A nanobody against an actinomycete GIY-YIG nuclease family protein

The starting design is a 121-residue nanobody that lies across a loop of its target, a GIY-YIG nuclease family protein from Actinomycetes. All structures here are computed, and every binding outcome is a prediction from a modelled interface, not a measurement. Numbering is sequential along each chain, with no antibody scheme.

Target: MRVKVLQEGPLFKFSDWPNDLVPDIAIGVYTVWHGDMLLYAGMSGRELRPEQLEIQPGQPRKPQGLWTRLRAHASGRRSGDQFNVYICDRLVIPTLTPEQQADLGRGHLSLDQLTRDYIRKHLGYRFLTCTSASKAREIESVVRAGGLRAGPPYLNPLRGPVLGLAVGLESDVVDVESPVMKPG

Starting nanobody: QVQLVESGGGLVQAGGSLRLSCAASGFTGSDEQLRWYRQAPGKEREWVAAIFDDGYQTYYADSVKGRFTISRDNAKNTVYLQMNSLKPEDTAVYYCNVRPIDSGGSHSKYWGQGTQVTVSA

Backbone model:
Amino acid sequence: MRVKVLQEGPLFKFSDWPNDLVPDIAIGVYTVWHGDMLLYAGMSGRELRPEQLEIQPGQPRKPQGLWTRLRAHASGRRSGDQFNVYICDRLVIPTLTPEQQADLGRGHLSLDQLTRDYIRKHLGYRFLTCTSASKAREIESVVRAGGLRAGPPYLNPLRGPVLGLAVGLESDVVDVESPVMKPG
Amino acid sequence: QVQLVESGGGLVQAGGSLRLSCAASGFTGSDEQLRWYRQAPGKEREWVAAIFDDGYQTYYADSVKGRFTISRDNAKNTVYLQMNSLKPEDTAVYYCNVRPIDSGGSHSKYWGQGTQVTVSA
């Protein structure tokens, strides 16, 4: 699957969620956009086994992977969803009025609802499906390192978990150093 | 509101150097990254380099690694792009960019006018 689909493919609005084109059970990678600005990239479905990707006629199928990840993002719920935390912290909180801050303190306003409203009003996404978690991780790493014309995502940490591949061993791209003995 | 003004472009022979500047104003301090992009005639705009607010974490597109250096001076609220070993394929309009706050804030544009860099063979 070409990585460029994550910038040049169909852009779906979170305001239109749910989206029947997103498979209920899928491993994949997605990108989140404000206009032409790439905000976030992620992957989902790491726990899915190959047999779970096969269609089982007549069997009920609980959504897993891309679908559940994108549903979580669309909800604005910050608990358990780092994307929603970033949207809230970077894009919602800086614009709060003193009245809104007071209403939050009184329990009359919810940051999760404000985050949901922001996402649905302004953001869209693109996605692709993968046949394996290892391929999805590879694609996600390319995107997070600036592999798309839009550059690296603005919200994903560039110094943290994305670059964590360098943390355990000497890295040729980062200043972080940690000698690690390879297990047998 | 954020305003971005690029300068320092010009005509240079292949192998030469230029230093671009981007003066930023209206910066709220909530944005962590300043970036350079470029757009050649008939092509899509593409990312070139990024620098974080700490002034040390820098990232580059593969096509410019080892030749271009991004830096910033927070006291002057200015980002720079030092371009060495220039090639004709570096010819483009260069734009700086900061991630604007977009939840009803006063950001009017993501891009400035740009500065033209022309590299002759």

The binder's Q33, R35, Y37 and W47 hydrogen-bond to the target's backbone between R149 and Y154. In CDR2, F52 and Q57 rest on target R159, and Y59 holds target L158. In CDR3, N97 and R99 meet target Y154, P100 lies on target M37, and S103 hydrogen-bonds to target T95. The binder's E32 forms a salt bridge with target R90.

1. The predicted verdict on D102→T, in CDR3, is improved binding. The aspartate only grazes target H34 and Y118; in a shifted pose, the threonine brushes target R90, L91 and P94. Such faint contacts do not explain the gain. T102 enters the working design.

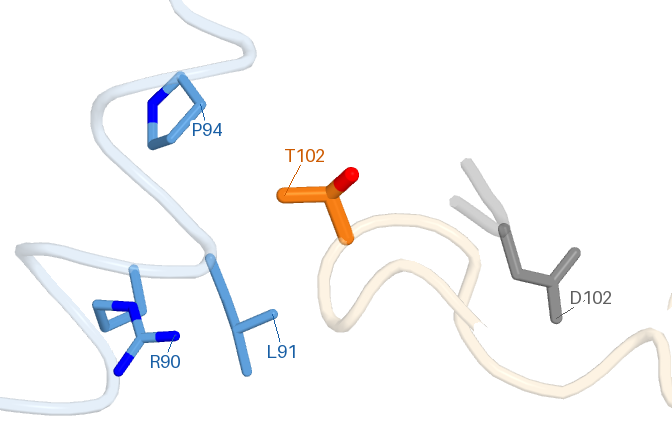
D102→T near target R90, L91 and P94, with the old binder laid onto the new pose, the old side chain gray, the new one orange and target residues blue. Only one of the repeated predictions is pictured each time, with dashes for its possible hydrogen bonds; a bond that most other predictions lack is treated as absent in the text.

2. Following R35→L in CDR1 and G105→N in CDR3, the complex shows severely impaired predicted binding. No reliable pose emerges. G105 hardly meets target H34, whereas R35 hydrogen-bonds to the backbone of target A150 and P152 and lies against P152 and Y154. Leucine cannot make those bonds, so I suspect it, though the changes are not separated.

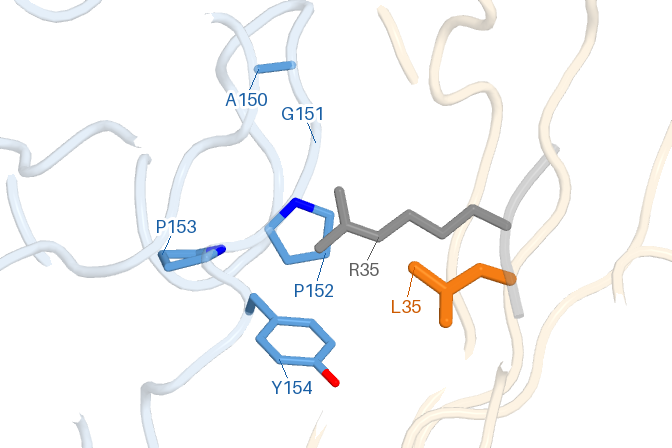
R35→L beside target A150, P152 and Y154.

3. Against the working design, R99→W with T102→W is predicted to give a better binder. In the working pose, R99 has a salt bridge with target D36 and rests on M37. The pose moves, and W99 spreads across target H34, M37, L39 and Y154, a largely nonpolar patch suited to a broad ring. W102 only skims target R90 and P94, so W99 seems the likelier contributor, though neither is tested alone. Both are carried forward.

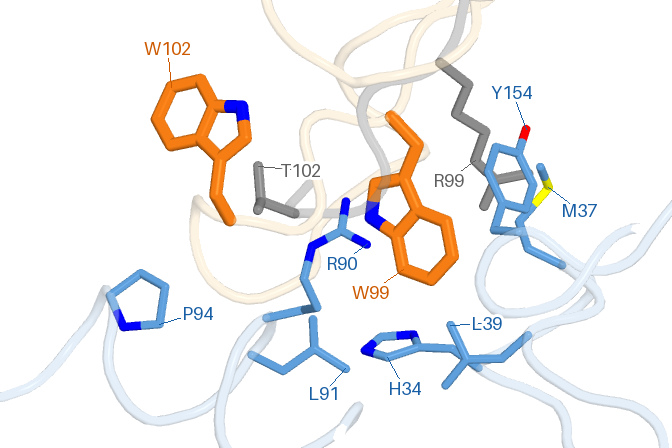
R99→W and T102→W among target H34, M37, L39, R90, P94 and Y154.

4. Introducing Q33→E in CDR1 and S103→P in CDR3 sharply lowers the predicted affinity. The complex cannot be placed with confidence. By now Q33 just grazes target P153 and Y154, and S103 has no stable partner, so lost contacts explain little. A new charge or a stiffened CDR3 could be responsible.

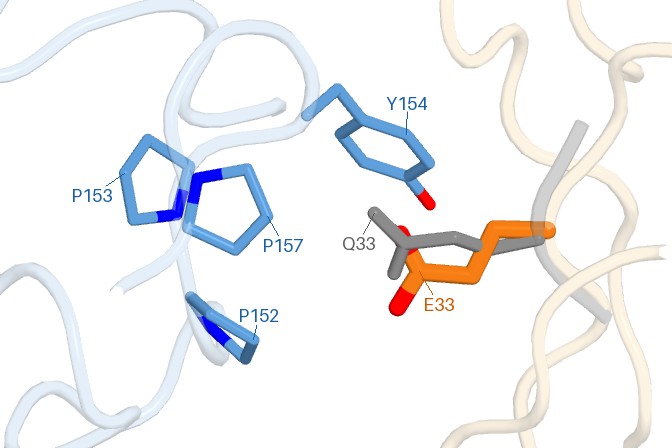
Q33→E near target P153 and Y154, overlaid on the earlier design's pose.

5. It would seem that Q33→I with R35→W leaves the computed affinity much lower. Again the model settles on no pose. Q33 has little contact to lose, but tryptophan probably cannot reproduce the arginine's bonds to the backbone of target A150 and P152.

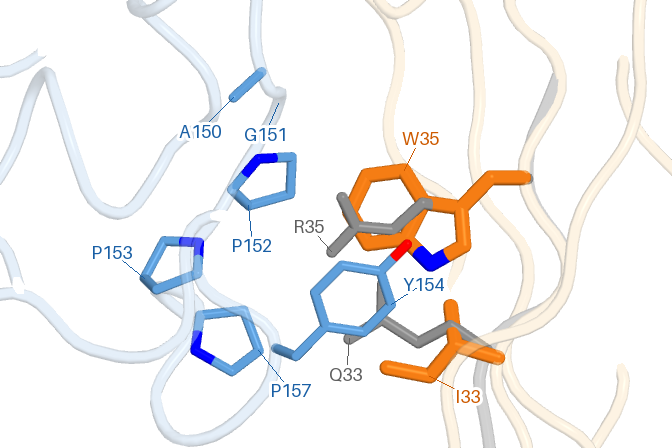
Q33→I and R35→W along target A150 to Y154, overlaid on the earlier design's pose.

6. For F52→E with Y59→F, both in CDR2, the predicted verdict is greatly reduced binding. Position 52 trades packing on target P157 and R159 for a salt bridge with R159. Without its hydroxyl, position 59 loses its bond to the backbone of target L158 and, as the pose shifts, rests on P157 instead. The salt bridge apparently cannot repay these losses.

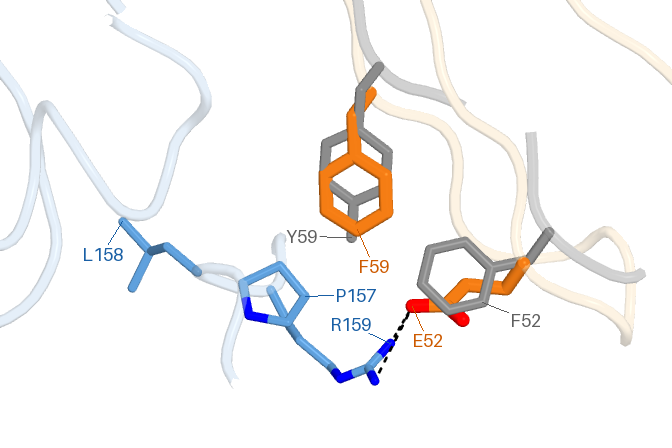
F52→E and Y59→F against target P157, L158 and R159.

7. After R35→Y, the complex shows far weaker predicted binding. No dependable pose remains, and this time the loss belongs to position 35 alone. Tyrosine can stack and donate a hydrogen bond, but probably cannot match the way arginine's guanidinium reaches the backbone carbonyls of target A150 and P152.

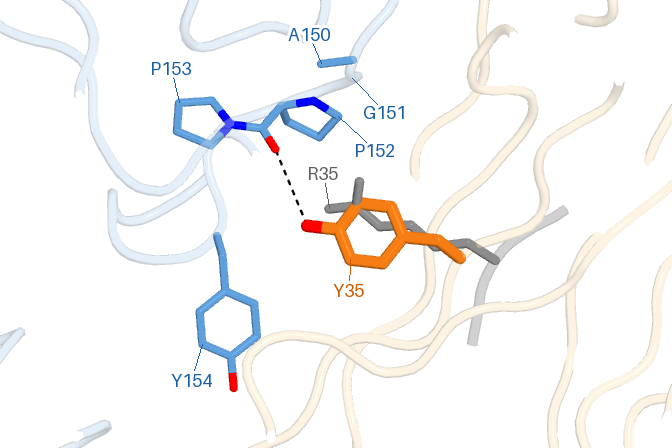
R35→Y beside target A150, P152 and Y154.

8. F52→E with W102→F is predicted to make a poorer binder than the working design. E52 again swaps ring packing for a salt bridge with target R159, while F102 settles on target P94, which the tryptophan only skims. The drop is smaller than in variant 6, hinting that Y59's hydroxyl helps, though position 102 also differs.

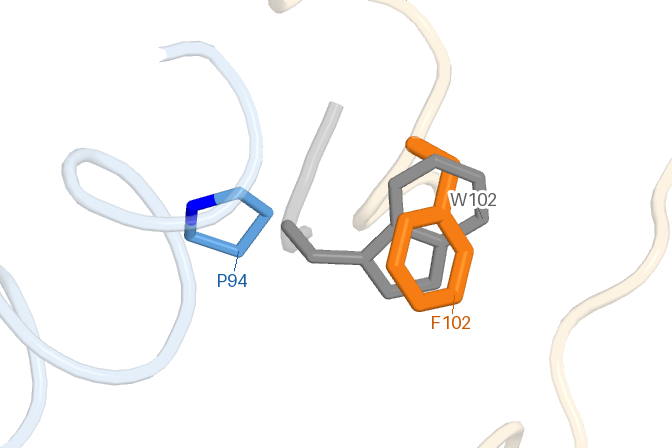
W102→F against target P94, with the old binder laid onto the new pose.

9. Introducing F52→D and Q57→H lowers the predicted affinity a great deal. There is no trustworthy pose to inspect. Q57 only brushes target R159, so the likelier cost is the loss of F52's ring from target P157 and R159. An acid at 52 again accompanies a decline, despite the nearby positive charge.

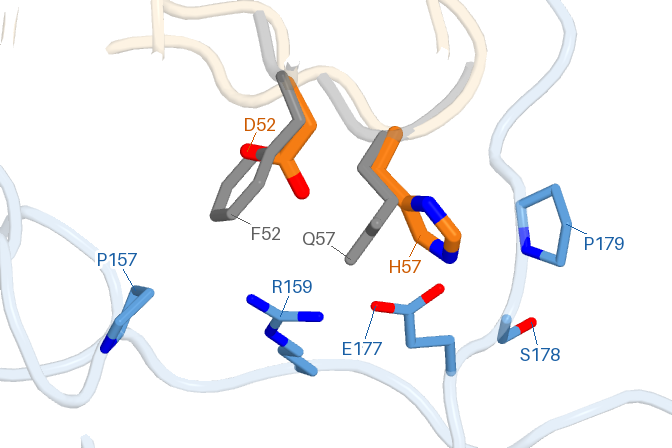
F52→D and Q57→H near target P157, R159 and E177, overlaid on the earlier design's pose.

10. W99→Y with W102→K appears to leave the computed affinity far lower. The pose becomes uncertain. Tyrosine may be too small to span target H34, M37, L39 and Y154, and lysine brings a positive charge near target R90; either could matter.

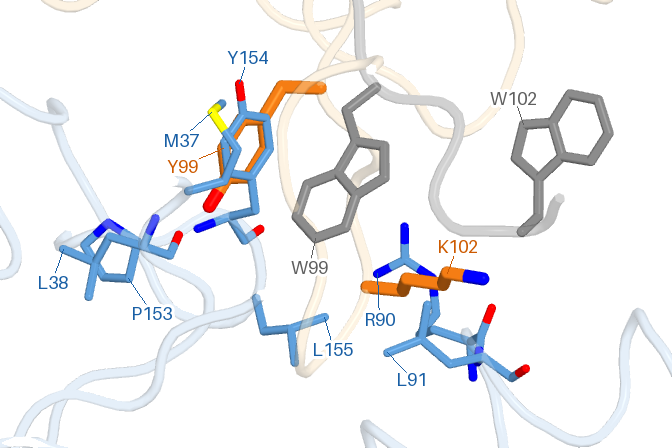
W99→Y and W102→K near target M37, R90, L91 and Y154, overlaid on the earlier design's pose.

11. The predicted verdict on R35→W with W99→Q is a steep fall in binding. No convincing pose is found. The pair removes both the arginine that grips the target's A150 and P152 backbone and the ring that covers target M37 and L39, and flexible, polar glutamine is presumably a poor substitute there.

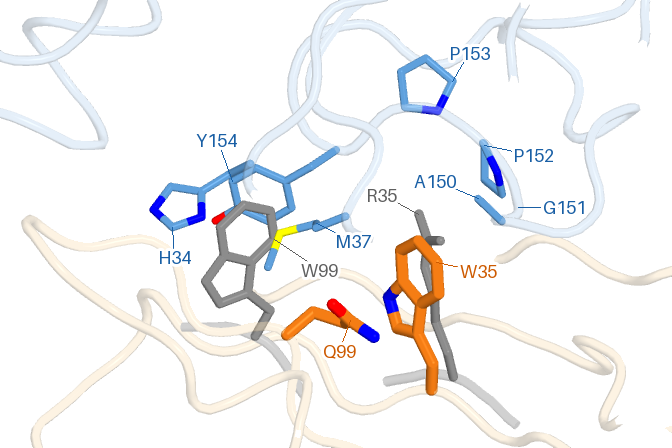
R35→W and W99→Q near target H34, M37, A150, P152 and Y154.

12. Following D54→P and Q57→R in CDR2, the complex shows essentially unchanged predicted binding. Position 54 makes no lasting contact either way. R57 puts a like charge near target R159, and the pose shifts so that the binder's W99 leaves target H34 and gains L91. This edge seems tolerant, but neither change is kept.

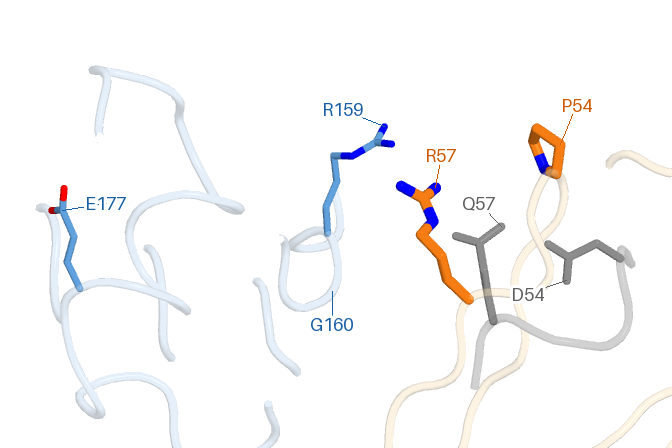
D54→P and Q57→R near target R159, G160 and E177.

13. On its own, R35→W is predicted to leave a much poorer binder. The tryptophan still lies on target P152 and Y154, but the backbone bonds are gone. As the pose moves, the binder's Y37 loses its bond to target A150 and N97 its bond to target Y154, while F52 gains contact with target P152. I infer that R35 holds a wider polar network in register, which packing cannot replace.

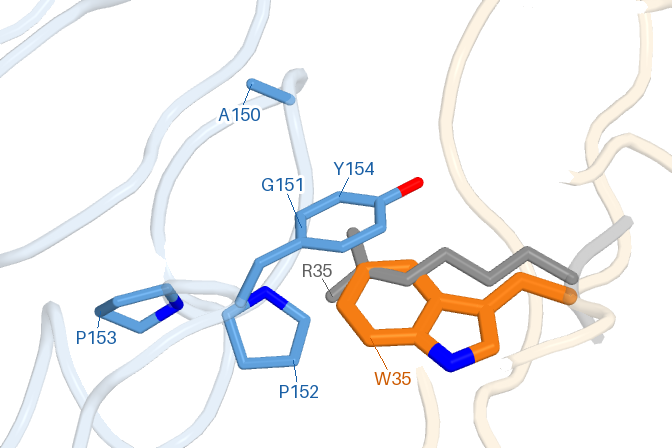
R35→W against target A150, P152 and Y154.

14. Introducing R35→S with H107→Y, the latter in CDR3, strongly lowers the predicted affinity. The model offers no secure pose. H107 has only a glancing contact with target H34, and serine is probably too short to reach the backbone that R35 binds. Bulk alone therefore seems an unlikely explanation for the losses at 35.

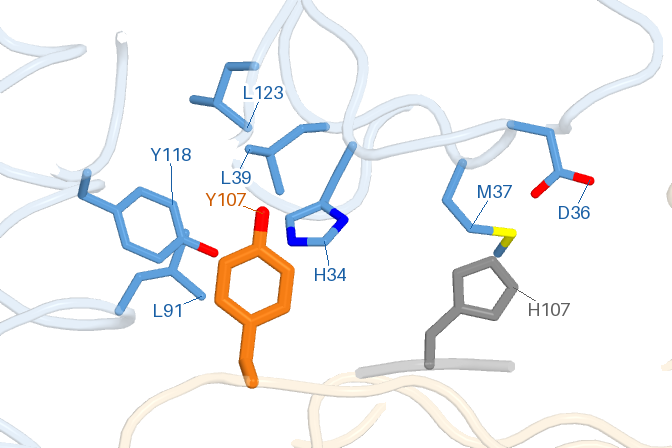
H107→Y near target H34, D36 and M37, overlaid on the earlier design's pose.

15. It would seem that Y56→F with T58→E, in CDR2, leaves the modelled affinity much lower. No pose can be assigned confidently. Y56 scarcely meets target V180 and T58 has no regular partner, so the contacts do not account for this result.

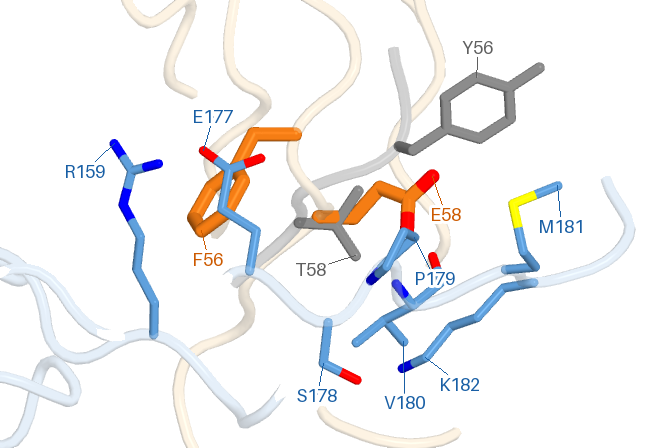
Y56→F and T58→E near target R159, E177 and V180, overlaid on the earlier design's pose.

16. The predicted verdict on W99→Y with I101→L is heavily reduced binding. The pose is again unresolved. Besides shrinking the ring at 99, this reshapes the CDR3 residue that nestles against target R90, L91 and L155. Both changes are conservative, suggesting that shape matters here, but I cannot apportion the loss.

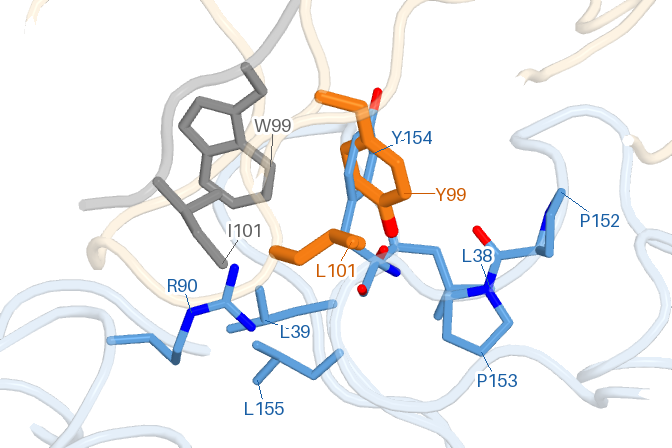
W99→Y and I101→L near target L39, R90, Y154 and L155, overlaid on the earlier design's pose.

17. Following Y56→S and N97→Y, the complex shows improved predicted binding. Position 56 exchanges a slight contact with target V180 for one with R159. Position 97 gives up its hydrogen bond to target Y154 and lays a ring on M37, which the binder's W99 also covers. That added packing is a plausible cause, though it is not isolated. Both changes are kept.

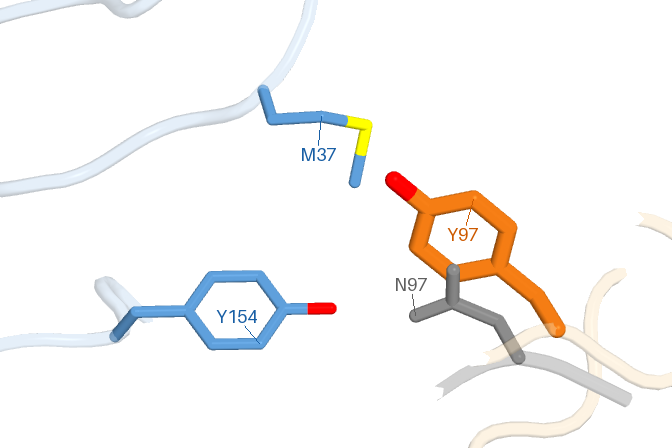
N97→Y beside target M37 and Y154.

The best design overall is variant 17, carrying Y56→S, N97→Y, R99→W and D102→W (by way of threonine). It has a confidently modelled interface and is predicted to bind far better than the start.

Final nanobody: QVQLVESGGGLVQAGGSLRLSCAASGFTGSDEQLRWYRQAPGKEREWVAAIFDDGSQTYYADSVKGRFTISRDNAKNTVYLQMNSLKPEDTAVYYCYVWPIWSGGSHSKYWGQGTQVTVSA

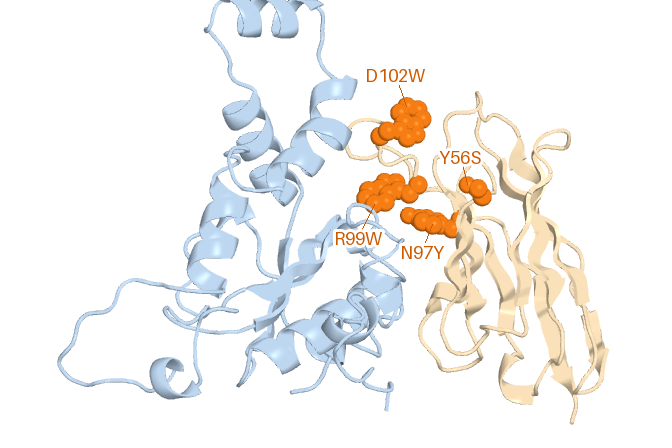
The whole final complex, with the target pale blue, the binder pale orange and side chains that differ from the start as orange spheres.

Against this target, the predictions favor a polar grip on the R149 to Y154 loop with nonpolar packing beside it. The clearest requirement is arginine at binder position 35, bonding to the backbone of target A150 and P152; tyrosine and tryptophan each lose heavily alone, as do leucine and serine in pairs. The binder's Y37 and W47, never varied, hold the same loop, with E44 and E46 against target R149.

In CDR3, the favored arrangement is tryptophan at 99 across target H34, M37, L39 and Y154, tyrosine at 97 on target M37, and isoleucine at 101 against target L91 and Y154, although this evidence comes from paired changes. The binder's K109 adds hydrogen bonds to target H34. In CDR2, the predictions favor keeping Y59 on target L158 and phenylalanine at 52, though F52 is not among the final design's main contacts.

The changes to avoid are replacing R35, shrinking W99 and putting an acid at 52 to pair with target R159. Binder positions 54 and 57 appear to allow some latitude, but changing lightly engaged residues can still cost a great deal of predicted binding.